Researcher: How does this antibody Fv sit on its target, a PQQ enzyme repeat protein from Planctomycetaceae?

Target: MSGGFLDDNAFSDQRPRRADSYQITDLLFLGFNSRVLAMDRDTGALIWSWKAPKGRSSYVAVLVDDEQLFVSIDGYTYCLDPFSGDQLWFNGLKGFGYGLPTLATAEQHTNSAGAAEMRAREQRRRNNSAQ

Starting design: VH: EVQLQQSGAELVKPGASVKLSCTASGFKQKDHTIHWVKQRPEQGLEWIGRILPKYGLTKYDPKFQGKATITADTSSNTAYLQLSSLTSEDTAVYYCARGIILDYWGQGTTLTVSS VL: DIVLTQSQKFMSTSVGDRVSVTCKASQNVELGLAWYQQKPGQSPKALIYSATYYLSGVPDRFTGSGSGTDFTLTISNVQSEDLAEYFCQQSDNQQQTFGGGTKLEIK

The predicted pose of the binder on its target:
């Protein structure tokens, strides 16, 4: 199998072929633009996508710990199944506002510095367009 | 070796209900997503829905809401598709498949709805 | 709701030919399409996922291409065992949709 027609770089023509079901360690998770995506970490193939039912933001924070995928977007919090992208629970955090979170479990945490800048840009756009 | 073994062909009357089964061997069904797909000769493949057996969490195509019920029994390594209020439109082959990219399929179960 | 349209229901070809099976989505498909082969009397078999990524054991003559709304499965050097129906499928946002299928006949 050759992938050369998709990429002029011929030394990458023999990409790994999919043989077995995915394990969590085979996936890379991305959060952005109101979505969470899973990719094959070895090939870059998109495996599943999840579009947040509530929350619209270019910034989406994700944290995978154990067999849970935690998501924060626009002040809303979700938990997804990392294998399928299916939503397991939702908490709107009513009354807590739109702050940019740092996600942490006992084992892991995220950094939100860049997200704070993107959120400020989105707020300025919203304020300008309200006129 | 990985197998999805489906229950045998069914001949049923209109208005009845039927429960089709899909038993996994060579893997634990609770660790995978299980899908059900309907096939009629002129209609192609139609996704009915799926279950996450670990959570009992289901999702259905809107066309099958109220028609189909997907369940799983993790102790028997078996997923089920129950179809209610059968009509001639339910005559089809029904497949179960596993995975997020549907990489493994059962052999299919033929359901015939005839008066 | 994403609708997948395979505009040609039947295609007839000869061994050694190159054929292309097309699939058009009613809106952008972010994950790309999967392609399935179903030989007579058999269950479907996955060939390609995410438009251009292959399952193990798929012959090199099968090639996936496309993005967005327009996708193609190309079979170069068609063989007699390629007699099958070919389906596209999408799975954005945990919803599954199949195309209507394209039956490939080999002379």
């Amino acid at each position: 199998m050759s992938g050369g027609f998709l990429d002029d770089n011929a030394f990458s023509d023999q990409r790994p072929r999919r043989a077995d079901s995915y394990q969590i360690t085979d996936l890379l998770f991305l959060g952005f633009n109101s979505r969470v995506l899973a990719m094959d970490r070895d090939t870059g193939a998109l495996i599943w996508s999840w579009k947040a039912p509530k929350g619209r933001s270019s910034y989406v924070a994700v944290l995978v710990d154990d067999e849970q995928l935690f998501v924060s977007i626009d002040g809303y919090t979700y938990c997804l199944d990392p294998f399928s992208g299916d939503q397991l629970w939702f908490n709107g955090l009513k009354g807590f506002g739109y702050g940019l979170p740092t996600l942490a479990t006992a084992e892991q945490h995220t950094n939100s510095a860049g997200a704070a800048e993107m959120r400020a840009r989105e707020q300025r756009r919203r304020n300008n367009s309200a006129q | 070796e990985v197998q999805l073994q489906q229950s045998g062909a069914e001949l049923v009357k209109p208005g009845a209900s039927v429960k089709l089964s899909c038993t996994a061997s060579g893997f634990k069904q609770k660790d995978h997503t299980i899908h059900w797909v309907k096939q009629r000769p002129e209609q192609g493949l139609e996704w009915i829905g799926r279950i996450l057996p670990k959570y009992g969490l289901t999702k259905y195509d809107p066309k099958f809401q109220g028609k189909a019920t997907i369940t799983a029994d993790t102790s028997s390594n078996t997923a089920y598709l129950q179809l209610s209020s059968l009509t001639s439109e339910d005559t089809a082959v029904y497949y179960c498949a596993r995975g997020i990219i549907l990489d493994y399929w059962g052999q299919g179960t033929t359901l015939t709805v005839s008066s | 709701d994403i609708v997948l349209t395979q505009s040609q229901k039947f295609m007839s070809t000869s061994v050694g030919d190159r054929v292309s099976v097309t699939c058009k989505a009613s809106q952008n498909v972010e994950l790309g399409l999967a392609w399935y082969q179903q030989k007579p009397g058999q269950s479907p078999k996955a060939l390609i996922y995410s438009a251009t990524y292959y399952l193990s054991g798929v012959p090199d003559r099968f090639t996936g291409s496309g993005s967005g709304t327009d996708f193609t499965l190309t079979i170069s050097n068609v063989q007699s065992e390629d007699l099958a129906e070919y389906f596209c499928q999408q799975s954005d946002n945990q919803q599954q949709t199949f195309g209507g299928g394209t039956k490939l006949e080999i002379k």

Modeller: All structures and binding outcomes here are computational estimates, not measurements. Numbering is sequential along each chain; antibody residues are marked heavy or light, and unmarked ones are the target's. The light chain lies along T43 to K51, while heavy CDR-H2 forms salt bridges with E67 and D86.

Researcher: The first candidate is heavy T33→P + heavy K54→S + light S50→R + light Y53→R. Heavy T33 grazes S84 and heavy K54 pairs with E67; in CDR-L2, light S50 and light Y53 hydrogen-bond to the backbones of L46 and T43. Should it bind worse?

Modeller: Yes, far worse by prediction, with no reliable pose. Losing a salt bridge while crowding those backbone contacts with arginines may be responsible.

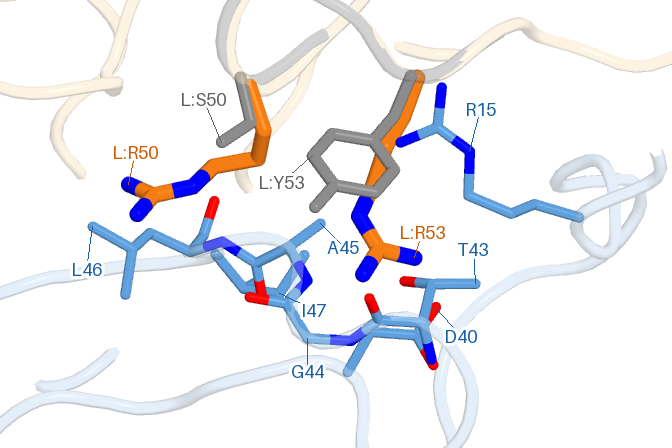
Light Y53→R and light S50→R overlaid on the earlier pose near T43, A45 and L46, with old side chains gray, new ones orange and target residues blue. Throughout, dashed lines are the polar contacts of just the one model drawn; the discussion ignores those that don't recur across predictions.

Researcher: Evaluate heavy L57→F + light Y49→W + light T52→L + light S56→N. Framework residue light Y49 rests against R18 and A45; the others touch little or nothing.

Modeller: Predicted affinity drops steeply, and the placement becomes uncertain. Tryptophan may be too bulky there, though it isn't tested alone.

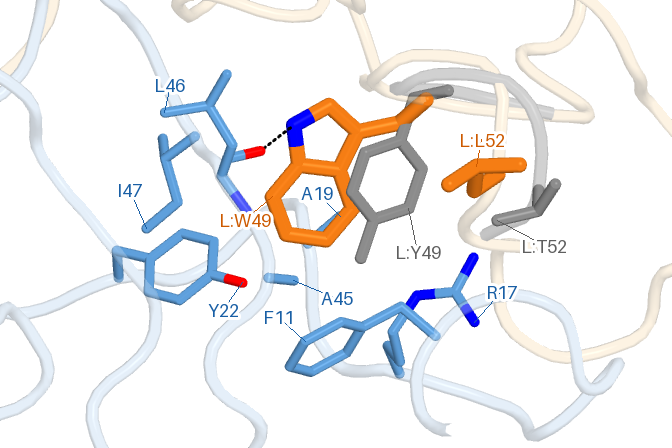
Light Y49→W and light T52→L, with R17, A45 and I47.

Researcher: Does heavy L57→S + light Y54→F hurt or help? Heavy L57 brushes Q87 and L88, and light Y54 bonds backbone to backbone with R18.

Modeller: It hurts badly in the model, leaving no trustworthy pose. Phenylalanine could keep that backbone bond, so the contacts don't explain this.

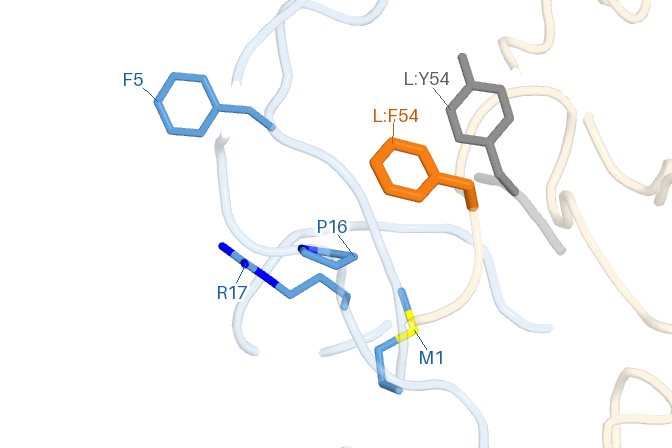
Light Y54→F, with P16 and R17.

Researcher: Does heavy R98→K + light L55→F damage binding? Heavy R98, in CDR-H3, has no lasting contact, and light L55 skims R17 and R18.

Modeller: It does; predicted binding suffers greatly, and the complex is undefined. Such marginal contacts offer no explanation.

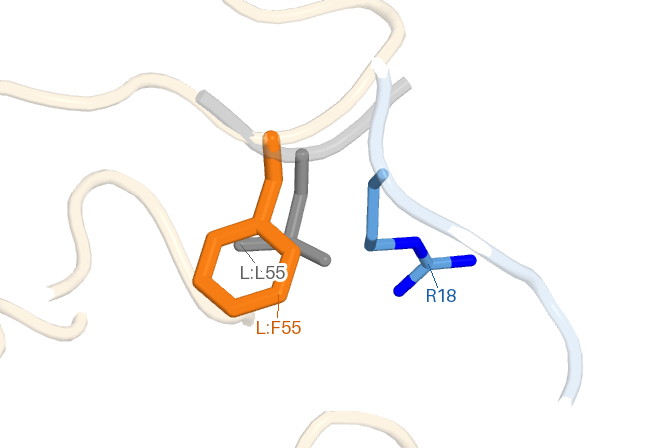
Light L55→F, with R18.

Researcher: Would you expect light L31→Q + light T52→S + light Y54→R + light Q94→E to help? Light L31 covers L46 through S49, light T52 is free, light Y54 holds R18's backbone, and light Q94 bonds to the S49 and S84 backbones.

Modeller: No, it should strongly hinder engagement, and no dependable pose emerges. Plausibly, arginine near R18 and glutamate near D86 both meet repulsion.

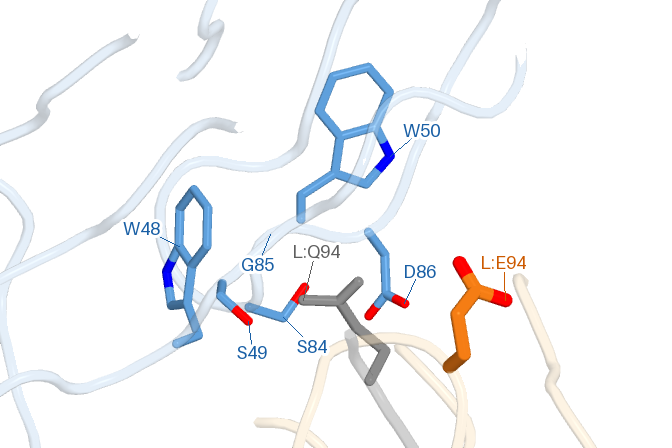
Light Q94→E overlaid on the earlier pose, with S49, S84 and D86.

Researcher: Is heavy R50→P + light L31→I + light T52→N + light Y53→N tighter or looser? This changes the D86 salt bridge, the L46–S49 cover, a free position and the ring against T43 and A45.

Modeller: Much looser, as computed, with no settled placement. Proline cannot pair with D86, and asparagine offers less surface than tyrosine; either could matter.

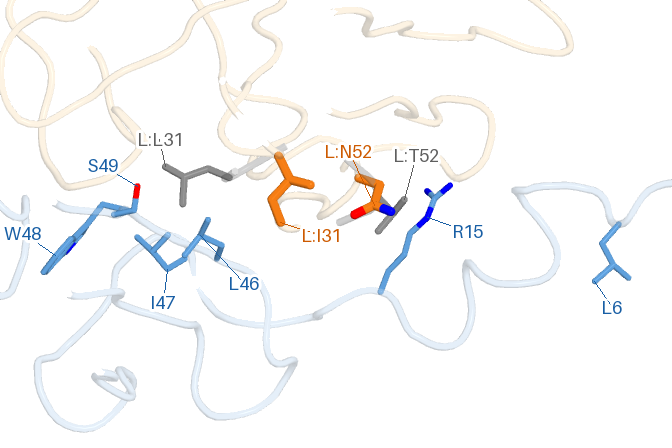
Light L31→I and light T52→N, with L46, I47 and W48.

Researcher: Should heavy H32→S + light L31→Q + light N93→D bind worse? Heavy H32 lacks a partner, light L31 covers L46–S49, and light N93, in CDR-L3, hydrogen-bonds with S49 and K51.

Modeller: Yes, it should be far worse, and its pose is unresolved. Polar glutamine may again suit that largely hydrophobic patch poorly.

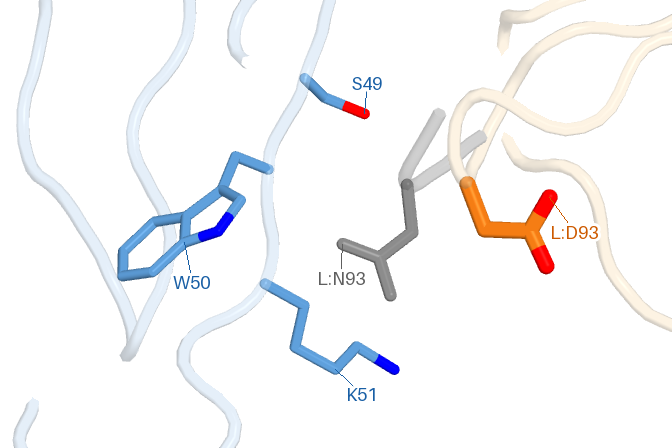
Light N93→D, with S49, W50 and K51.

Researcher: Evaluate heavy I101→L + light G32→L + light L55→F + light N93→D. Heavy I101 leans on R18, light G32 has no steady contact, light L55 skims R17 and R18, and light N93 holds S49 and K51.

Modeller: Predicted affinity increases, making this the incumbent. The pose shifts: heavy L101 meets A19, and light L32 lies against L46, W48 and S49, while light L31 releases L46. Light F55 and light D93 have no stable contacts. Both appear in earlier losing candidates, so their company matters. The new leucine surface in CDR-L1 may drive the gain, but nothing isolates it.

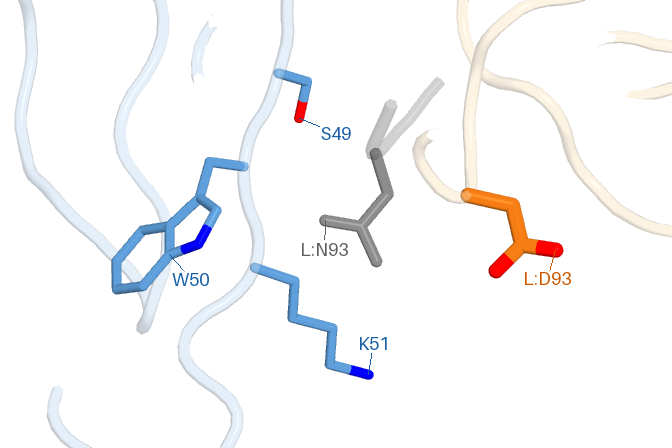
Light N93→D, with S49, W50 and K51.

Researcher: Does heavy H32→K + heavy D103→Y hurt or help? Heavy H32 now bonds to D20's backbone, and heavy D103 sits near D20's like charge.

Modeller: Neither; predicted binding is about level, so the incumbent stays. In a shifted pose, heavy Y103 touches D20 and heavy K30 pairs with E67, but heavy K32 and heavy R98 lose D20. Relieved repulsion may offset lost contacts.

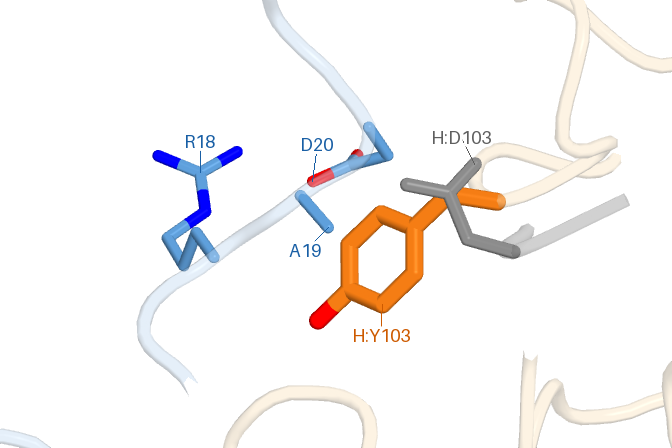
Heavy D103→Y, with R18, A19 and D20.

Researcher: Does heavy K28→T + heavy I100→L + light D92→G damage binding? Heavy K28 is free, heavy I100's backbone bonds to D20, and light D92 grazes S49.

Modeller: It does; modelled binding suffers. The pose moves, and heavy L100 contacts I47 and W48 instead, while the other two touch nothing steadily. Heavy D31 approaches E67, a repulsion that may outweigh the new packing.

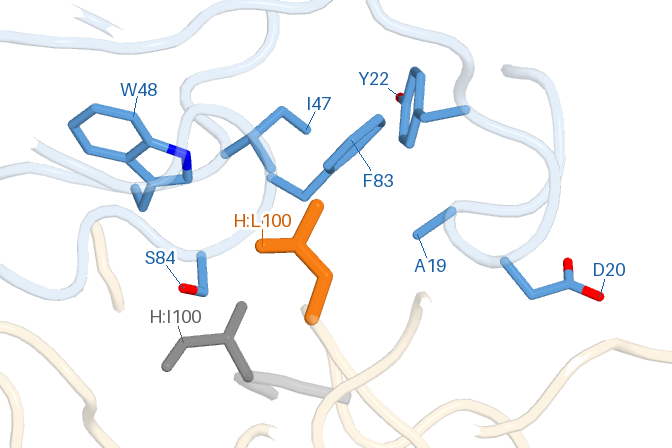
Heavy I100→L, with D20, I47 and W48.

Researcher: Would you expect heavy R50→H + heavy L57→V to help? Both CDR-H2 residues contact D86, the arginine through its salt bridge.

Modeller: Yes, it should help, and it becomes the incumbent. Heavy H50 hydrogen-bonds to D86, and heavy V57 only brushes D86 to L88. Light D92 gains a salt bridge with R35, light D93 a backbone bond with S49, and light S50 contact with A45. Smaller heavy-chain residues may let the light chain seat better.

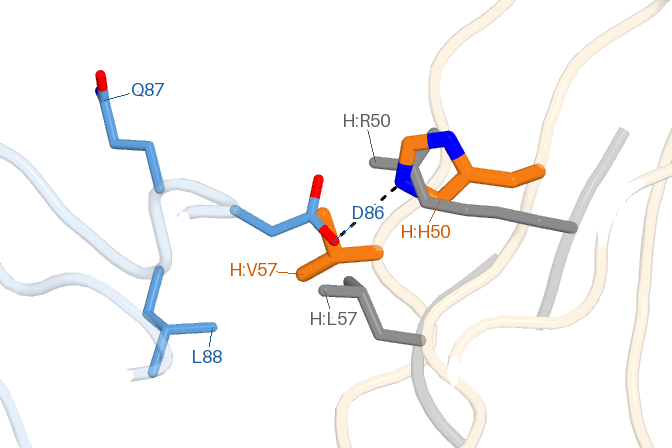
Heavy L57→V and heavy R50→H, with D86, Q87 and L88.

Researcher: Is heavy R98→Y + light L32→Q tighter or looser? Heavy R98 rests against D20, and light L32 against L46, W48 and S49.

Modeller: Looser, by prediction. Heavy Y98 just reaches S21; light Q32 keeps L46 and hydrogen-bonds to S49 but leaves W48. The pose shifts and the light chain's recent gains vanish, suggesting that a polar bond may not replace leucine's hydrophobic cover.

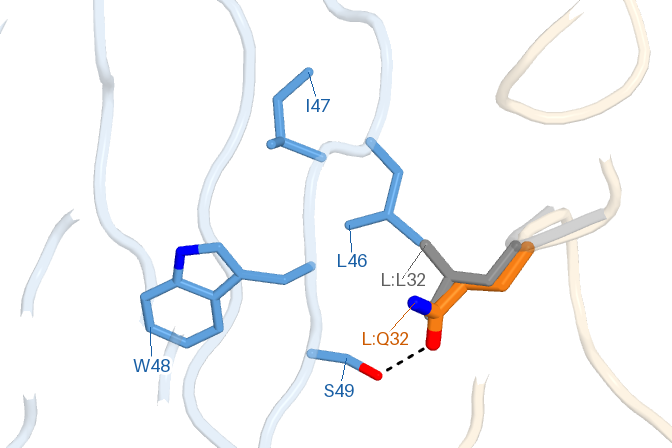
Light L32→Q, with L46, W48 and S49.

Researcher: Should heavy H50→Y + light Y49→Q + light D93→S bind worse? Heavy H50 holds D86, light Y49 lies against R17 and I47, and light D93 bonds with S49 and K51.

Modeller: Yes, it is expected to be far worse, with no credible pose. Three contact sites change together, so the cause is unclear.

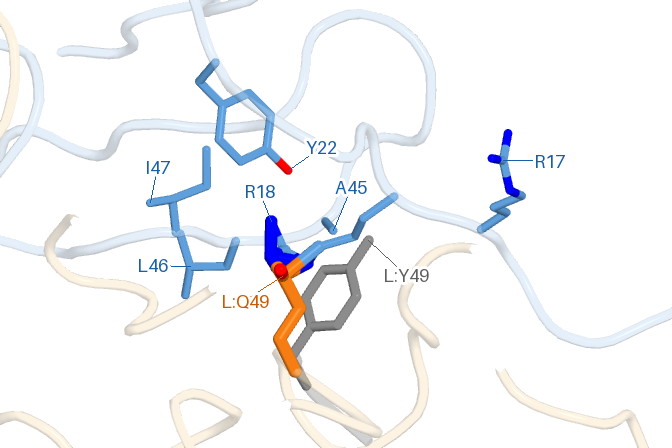
Light Y49→Q, with R17, R18 and I47.

Researcher: Evaluate heavy D103→L + light Y49→Q + light S50→R + light Q94→M. Heavy D103 neighbours D20, light Y49 meets R17 and I47, light S50 bonds to L46's backbone, and light Q94 to those of S49 and S84.

Modeller: Computed affinity falls sharply, and the placement is unreliable. Methionine lacks glutamine's hydrogen-bonding amide, and light Y49→Q and light S50→R each recur from losing candidates, so all are suspects.

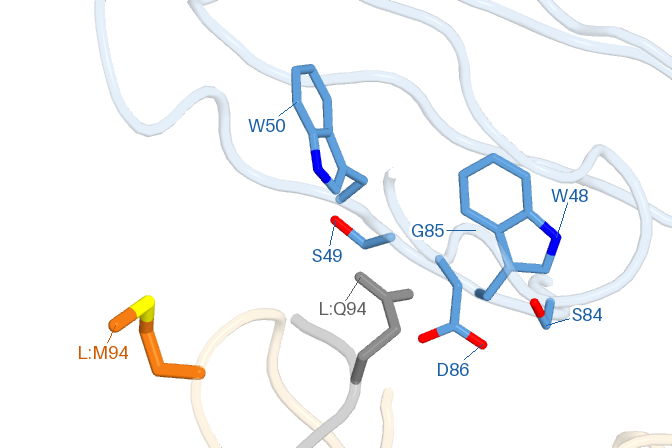
Light Q94→M overlaid on the earlier pose, with S49, W50 and S84.

Researcher: Does heavy H50→R + light E30→S + light D92→F hurt or help? Heavy H50 hydrogen-bonds to D86, light E30 now lacks a partner, and light D92 pairs with R35.

Modeller: It helps, the prediction says, and becomes the incumbent. Heavy R50 restores the D86 salt bridge, while light S30 and light F92 make only glancing contacts. Light D93 takes over R35 at the cost of some backbone bonding, light L32 adds I47, and heavy I100 reaches S84. Perhaps one well-placed acid serves R35 better than several nearby.

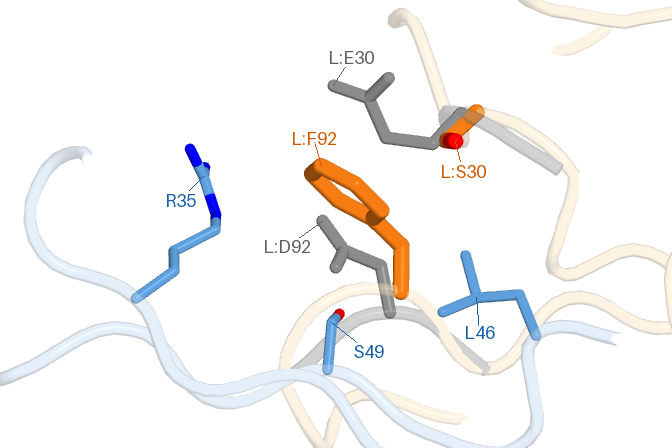
Light D92→F and light E30→S, with R35, L46 and S49.

Researcher: Does heavy K54→H + light D93→R damage binding? Heavy K54 pairs with E67; light D93 pairs with R35 and touches S49 and K51.

Modeller: It does; predicted binding suffers severely. Neither new residue keeps a contact, and light Q94 loses its bonds to S49. Two salt bridges disappear, and R35 and K51 probably repel the arginine.

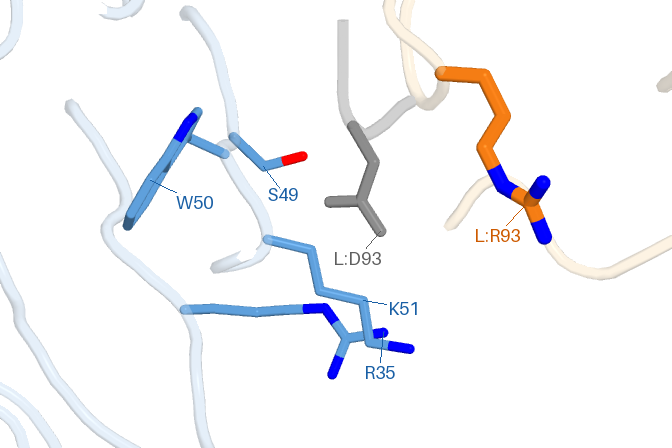
Light D93→R, with R35, S49 and K51.

Researcher: Which design is best overall?

Modeller: The incumbent, predicted to bind far better than the start, with a confidently modelled interface. It carries heavy L57→V + heavy I101→L + light E30→S + light G32→L + light L55→F + light D92→F + light N93→D.

Final design: VH: EVQLQQSGAELVKPGASVKLSCTASGFKQKDHTIHWVKQRPEQGLEWIGRILPKYGVTKYDPKFQGKATITADTSSNTAYLQLSSLTSEDTAVYYCARGILLDYWGQGTTLTVSS VL: DIVLTQSQKFMSTSVGDRVSVTCKASQNVSLLLAWYQQKPGQSPKALIYSATYYFSGVPDRFTGSGSGTDFTLTISNVQSEDLAEYFCQQSFDQQQTFGGGTKLEIK

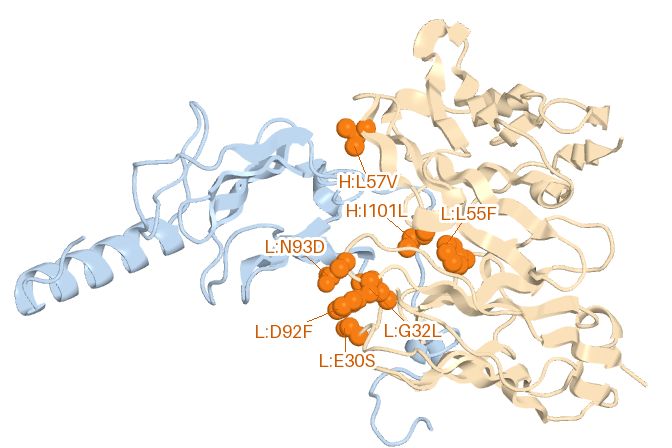
The whole final complex, target pale blue and binder pale orange, with side chains that differ from the start as orange spheres.

Researcher: What does this target want from a binder?

Modeller: Replacements come in groups, so individual preferences are inferred. The predictions favor hydrophobic cover over L46–S49 from leucine at light 32, tyrosines at light 49 and 53 against I47 and A45, and a small serine at light 50 bonding to L46's backbone. Glutamine at light 94 ties together the S49 and S84 backbones.

Around that core they favor complementary charges: aspartate at light 93 for R35 and at heavy 103 for R18, lysine at heavy 54 for E67, and arginine at heavy 50 for D86, where histidine is also tolerated. They disfavor polar replacements over the hydrophobic patch, arginines in CDR-L2, and positive charge facing R35 and K51.